Nanobody variants against a PIN domain-containing protein

The surface our nanobody covers is mostly helical, with a small hydrophobic patch surrounded by charged side chains, many of them acidic. It belongs to a PIN domain-containing protein from the Microgenomates group. Every structure and every change in binding described here is computed, and none is measured.

The target sequence: MGKVLIDANVLIGIAREKDALHARAVELMERMKKGYEVWVLNLVVQEAATVLSMRDGMNQARRFHEGYKDLVDVEIGLDNELEKSAWRVFLMQRKKGTSFVDCANLAVIRKYKLDGILTFDEFYPKEIRLSG

The starting nanobody: EVQLVESGGRLVRTGGSLRLSCAASGFTFSKYGMGWFRQAPGKEREVVAAISGSGDSIWHADSVKGRFTISRDNAKNTVYLQMNSLKPEDTAVYYCAAGLFFWLEESRYRYWGQGTQVTVSS

In silico complex, binder last:
Amino acid sequence: MGKVLIDANVLIGIAREKDALHARAVELMERMKKGYEVWVLNLVVQEAATVLSMRDGMNQARRFHEGYKDLVDVEIGLDNELEKSAWRVFLMQRKKGTSFVDCANLAVIRKYKLDGILTFDEFYPKEIRLSG
Amino acid sequence: EVQLVESGGRLVRTGGSLRLSCAASGFTFSKYGMGWFRQAPGKEREVVAAISGSGDSIWHADSVKGRFTISRDNAKNTVYLQMNSLKPEDTAVYYCAAGLFFWLEESRYRYWGQGTQVTVSS
Repeated sequence: MGKVLIDANVLIGIAREKDALHARAVELMERMKKGYEVWVLNLVVQEAATVLSMRDGMNQARRFHEGYKDLVDVEIGLDNELEKSAWRVFLMQRKKGTSFVDCANLAVIRKYKLDGILTFDEFYPKEIRLSG
Repeated sequence: EVQLVESGGRLVRTGGSLRLSCAASGFTFSKYGMGWFRQAPGKEREVVAAISGSGDSIWHADSVKGRFTISRDNAKNTVYLQMNSLKPEDTAVYYCAAGLFFWLEESRYRYWGQGTQVTVSS
């Protein structure tokens, strides 16, 4: 039984029917629910809720907040040690535009030895990226 | 294979009560939101009620609020719709549906039952 982290773009894709990646996100999650324990970093939930608030309004953000726990098995907070690791990863990046949250996801994957990440973002190495 | 099977639909008189059941299999029931939808002849299908996987979050349409109650029993993999004070306008085929969330839009529900007919006579 594998353990995978979920990225904000997959959560947003699931939550937004009009998202170009909606069908892919739903199918990916349905497959993962059969064989994987799905983890989420709290910051990723917060990012997804913010994006939904901005793009679709507060009613959709509230619905997401009420239901996102149906999508995930484990929710992780960013403790002091993990935050330091995330900052080290972030500050070592040379490529323009890498987000702190992406680096925090990498730190979580490393610390808990997760098998990969559900994401459509090419920031993540192909060998850990599960995108459908 | 995911299956949703509704039961309990029948003819009842105005003011009567009825309980619908939907038995689910083929997925981890507690991880899915469930909804009850209905479609009257010549009308579009509409959401009646929705419930989160845990059962902690519940929603009812204004037209049925106070009369209908959605609930679930995760040990029996079953979702229910208790229908009280029935009116002729409640006459419809009632469908249960399962999705990743307990959304209000039918397009967000991946799995559907075949429906059960409820008829409310004057």

Numbering runs sequentially along each chain, with no antibody scheme. At the start, the binder's CDR3 lays Leu100, Phe101 and Phe102 against the target's helices, while CDR1 reaches target Glu30, Lys33 and Asp73, and CDR2 meets target Asp70. Every edit is in the nanobody, and each variant is compared with the best design so far, which we call the template.

We begin with Lys31→Asp in CDR1, which is predicted to bind more weakly. The lysine forms a salt bridge with target Asp73, and its backbone hydrogen-bonds to target Lys33. The model cannot place the variant reliably, but an acid facing another acid would plausibly turn attraction into repulsion.

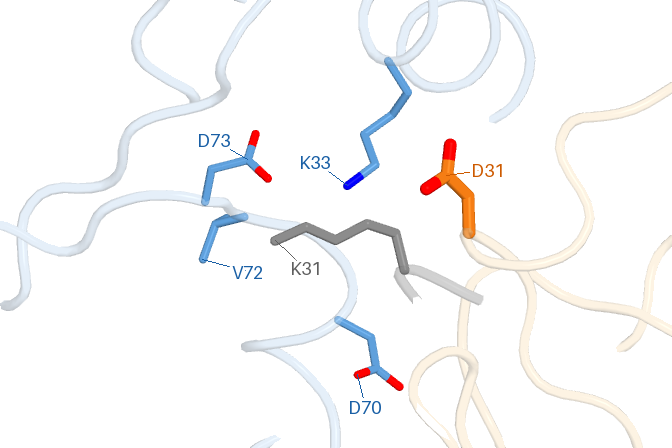
Lys31→Asp near target Lys33 and Asp73, with the old side chain gray, the new one orange and target residues blue. In every panel, a dashed line is a polar contact in that particular model; the discussion ignores those that don't recur across predictions.

Lys31→Asn, together with Trp103→Arg in CDR3, is predicted to be deleterious. Asparagine has no charge to offer target Asp73, and arginine replaces a ring that rests on target Ala15. Again the binding geometry is uncertain, and either edit could be responsible.

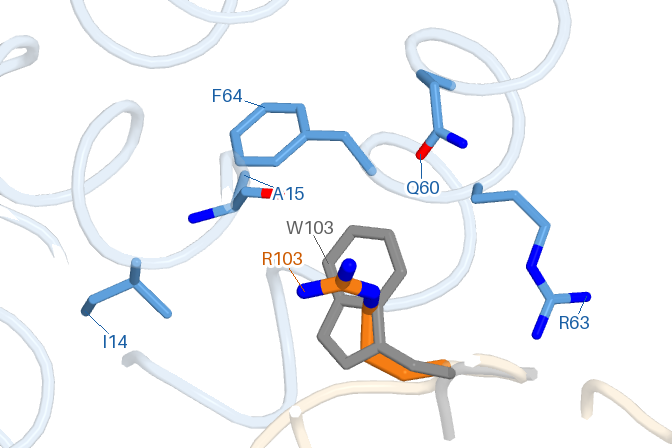
Trp103→Arg, laid onto the template's pose, near target Ala15 and Arg63.

Gly53→Lys in CDR2, with Leu104→Arg in CDR3, is predicted to bind far more tightly. Glycine offers only a backbone hydrogen bond to target Asp70. Lysine keeps it, adds hydrogen bonds to the target backbone at Asp70 and Val72, and forms a salt bridge with target Asp73. Arg104 gives up leucine's packing against target Arg63 and brings a like charge near it. The lysine's fit to this acidic patch looks the likelier explanation, though the edits come together. This variant becomes the template.

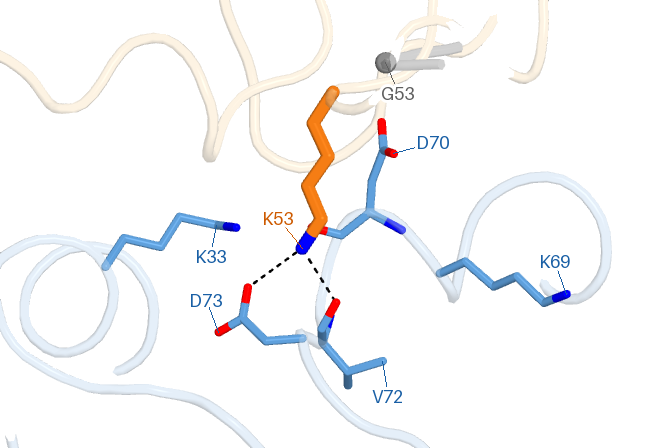
Gly53→Lys beside target Asp70, Val72 and Asp73.

Phe101→Met in CDR3 is predicted to be strongly beneficial. In the template, the ring lies against target Gly67 and Leu71; methionine touches both and also target Asp70. Nearby, binder Arg104 now packs against target Arg63, which loses a salt bridge to binder Glu105. A flexible chain may settle onto this helix more easily than a rigid ring. We carry Met101 forward with Lys53 and Arg104.

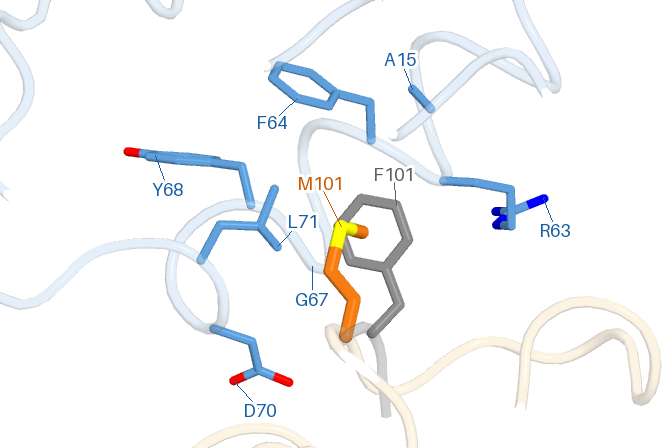
Phe101→Met beside target Gly67, Asp70 and Leu71.

With Arg108→Ser and Arg110→Lys, both in CDR3, the nanobody is far less likely to bind, by the model. Arg108 forms a salt bridge with target Glu17 and a hydrogen bond to the backbone of target Ala15, whereas serine makes no lasting contact. Arg110 pairs with target Glu27 and Glu30, and lysine keeps only the latter. The arginines' reach and broad charged ends probably matter here, and we keep both.

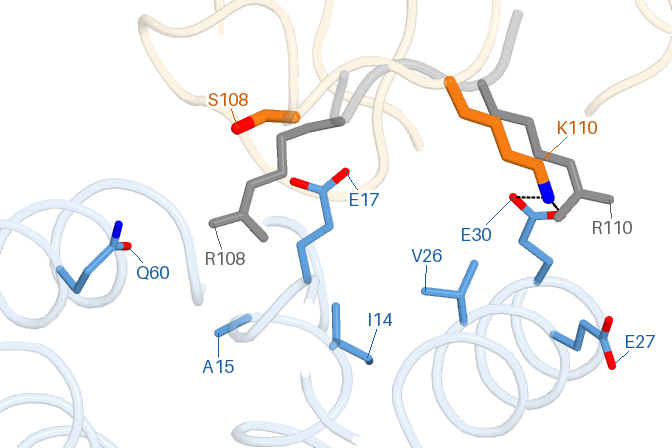
Arg108→Ser and Arg110→Lys with target Ala15, Glu17, Glu27 and Glu30.

Next, Gly33→His in CDR1 plus Leu100→Lys in CDR3 is predicted to bind much more weakly. Binder Gly33 only grazes target Asp70, but Leu100 nestles among target Val26, Met29, Glu30 and Lys33. No dependable pose emerges, so we can only suspect the cost of burying a charge, crowding where the glycine was, or both.

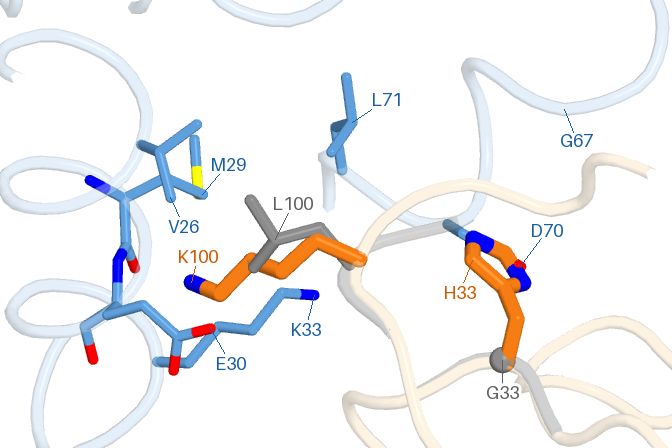
Leu100→Lys and Gly33→His, laid onto the template's pose, near target Val26, Met29 and Asp70.

Pairing Gly33→His with Leu100→Ile is predicted to be strongly deleterious. Histidine, like glycine, hardly meets target Asp70. Isoleucine keeps target Met29 and Lys33 and gains target Leu71, but loses target Val26 and Glu30. The binder's Met101 and Phe102 also shift their packing. Branching close to the backbone may disturb the loop's fit, although the histidine could equally be at fault.

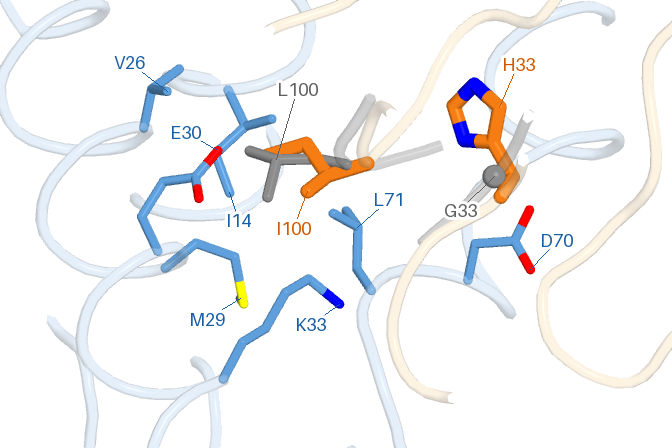
Leu100→Ile and Gly33→His with target Val26, Met29, Asp70 and Leu71.

Leu100→His by itself is predicted to bind far more weakly. Histidine hydrogen-bonds to target Glu30 and touches target Leu71, but leucine's packing along the helix from target Val26 to Lys33 disappears. This single edit suggests that a hydrogen bond is poor payment for a well-fitted hydrophobic side chain.

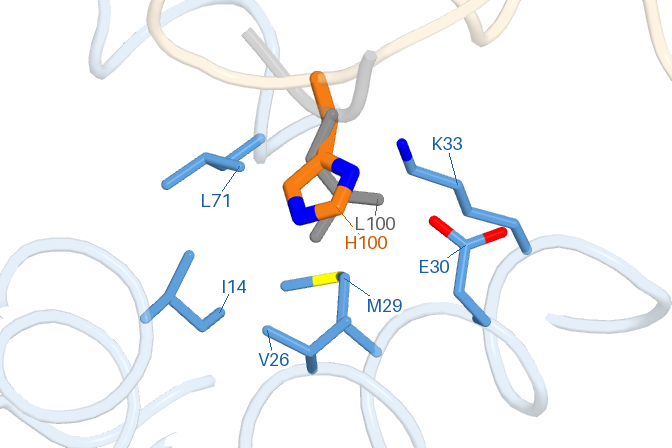
Leu100→His among target Val26, Met29, Glu30 and Leu71.

Met101→Ser with Trp103→Ala is predicted to be roughly neutral, so the template stays. Serine still touches target Gly67 and Leu71, though no longer target Asp70. By now the tryptophan only brushes target Ala15, so little goes with it. Unless the two edits offset each other, methionine's earlier advantage may owe more to removing the phenyl ring than to its own extra contact.

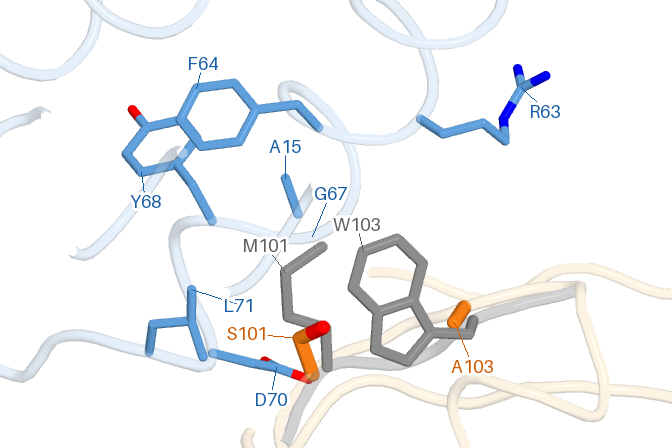
Met101→Ser and Trp103→Ala with target Ala15, Gly67, Asp70 and Leu71.

Back in CDR1, Lys31→Arg leaves the nanobody about as likely to bind, by the model. Both residues form the salt bridge with target Asp73 and hydrogen-bond to the backbone of target Tyr36. Arginine adds a bond to the backbone of target Lys33 but also approaches its positive charge, and these effects may cancel. We keep the lysine.

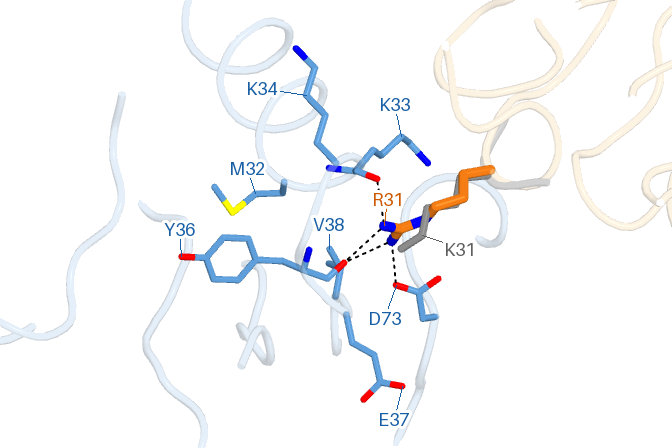
Lys31→Arg beside target Lys33, Tyr36 and Asp73.

The variant with Arg104→Lys and Arg110→Asn is predicted to bind more weakly. Lys104 preserves arginine's salt bridge with target Glu66 but not its packing against target Arg63. Asn110 replaces the salt bridges to target Glu27 and Glu30 with a hydrogen bond to the latter, which also loses contact with binder Tyr32. Lost charge pairing is a reasonable explanation, but we cannot separate the edits.

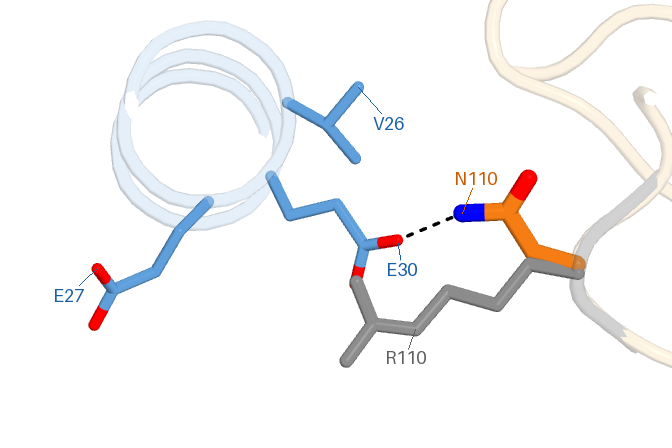
Arg110→Asn beside target Glu27 and Glu30.

Combining Gly33→Arg with Lys53→His makes binding far less likely, by the model. Binder Arg33 gains a salt bridge with target Asp70. His53 still hydrogen-bonds to that aspartate but loses lysine's links to target Val72 and Asp73. Meanwhile, binder Tyr32 lets go of target Glu30, and binder Met101 of target Asp70. The new salt bridge apparently cannot make up for these losses.

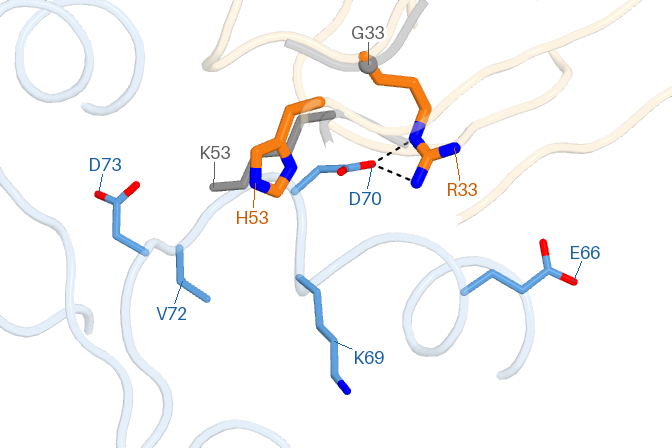
Lys53→His and Gly33→Arg with target Asp70, Val72 and Asp73.

In CDR3, Phe102→Tyr with Ser107→Glu is predicted to be deleterious. Tyrosine retains the ring's packing against target Glu66 and Gly67 and adds a hydrogen bond to the target backbone. Glu107 trades serine's hydrogen bond to target Glu17 for a like-charge encounter, and binder Arg108 stops packing there. Repulsion seems the likelier culprit, although neither edit is tested alone.

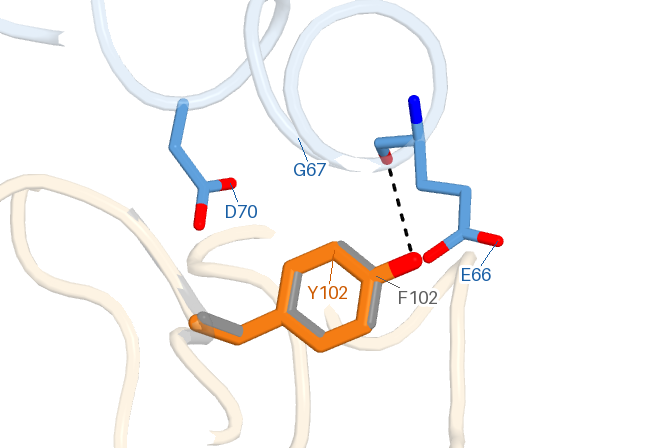
Phe102→Tyr beside target Glu66, Gly67 and Asp70.

Now take Lys53→His alone, which is predicted to bind more weakly. Histidine stays in touch with target Asp70, but the salt bridge to target Asp73 and the hydrogen bond to target Val72 are gone. That supports a long, positive side chain here. The penalty is smaller than when Gly33→Arg accompanies it, so that arginine appears to do harm of its own.

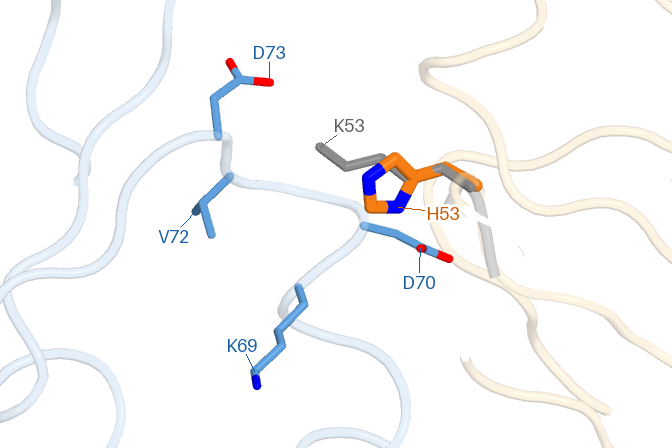
Lys53→His beside target Asp70, Val72 and Asp73.

Arg104→Glu makes the nanobody less likely to bind, by the model. Arginine pairs with target Glu66 while sitting near the like charge of target Arg63; glutamate reverses both relationships and keeps the packing. That swap alone does not explain the result. Binder Glu105 also ends up near target Glu17, so added negative charge may simply suit this acidic surface poorly.

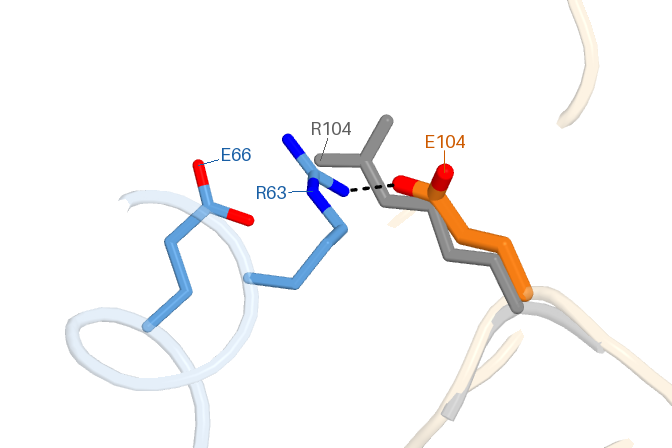
Arg104→Glu with target Arg63 and Glu66.

Arg108→Phe is predicted to bind much more weakly. The ring lies against target Ala15, Glu17 and His22, but it can make neither arginine's salt bridge to target Glu17 nor its hydrogen bond to the target backbone. Packing seems to be no substitute for polar contacts here, and the template stands.

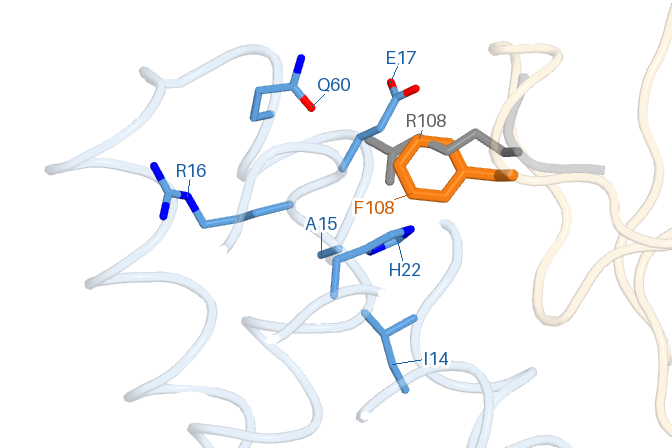
Arg108→Phe among target Ala15, Glu17 and His22.

The best design overall carries Gly53→Lys, Phe101→Met and Leu104→Arg, and it is predicted to bind far more tightly than the starting nanobody.

Its sequence: EVQLVESGGRLVRTGGSLRLSCAASGFTFSKYGMGWFRQAPGKEREVVAAISKSGDSIWHADSVKGRFTISRDNAKNTVYLQMNSLKPEDTAVYYCAAGLMFWREESRYRYWGQGTQVTVSS

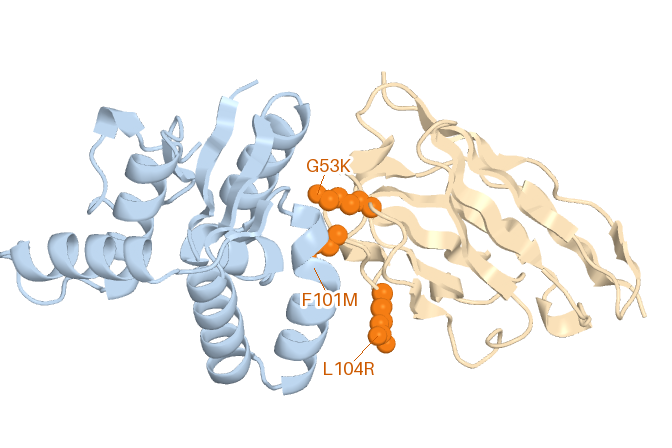
The whole final complex, with the target pale blue, the binder pale orange and the side chains that differ from the start as orange spheres.

So what does this target want from a binder? The predictions favor a snug hydrophobic center flanked by positive charges. At the center, they favor leucine at binder position 100, against target Val26 and Met29, and methionine over phenylalanine at 101, where serine also seems tolerated. Binder Phe102 adds packing, while Trp103 appears dispensable.

Around that center, they favor lysine or arginine at 31 and lysine at 53 for target Asp73, arginine at 108 for target Glu17, and a positive residue at 104 for target Glu66. Paired edits also point to arginine at 110 for target Glu27 and Glu30, and to keeping glycine at 33. The things to avoid, by the model, are acids at 31, 104 and probably 107, polar side chains at 100, and any edit that gives up a salt bridge to target Glu17 or Asp73 for packing or a neutral hydrogen bond.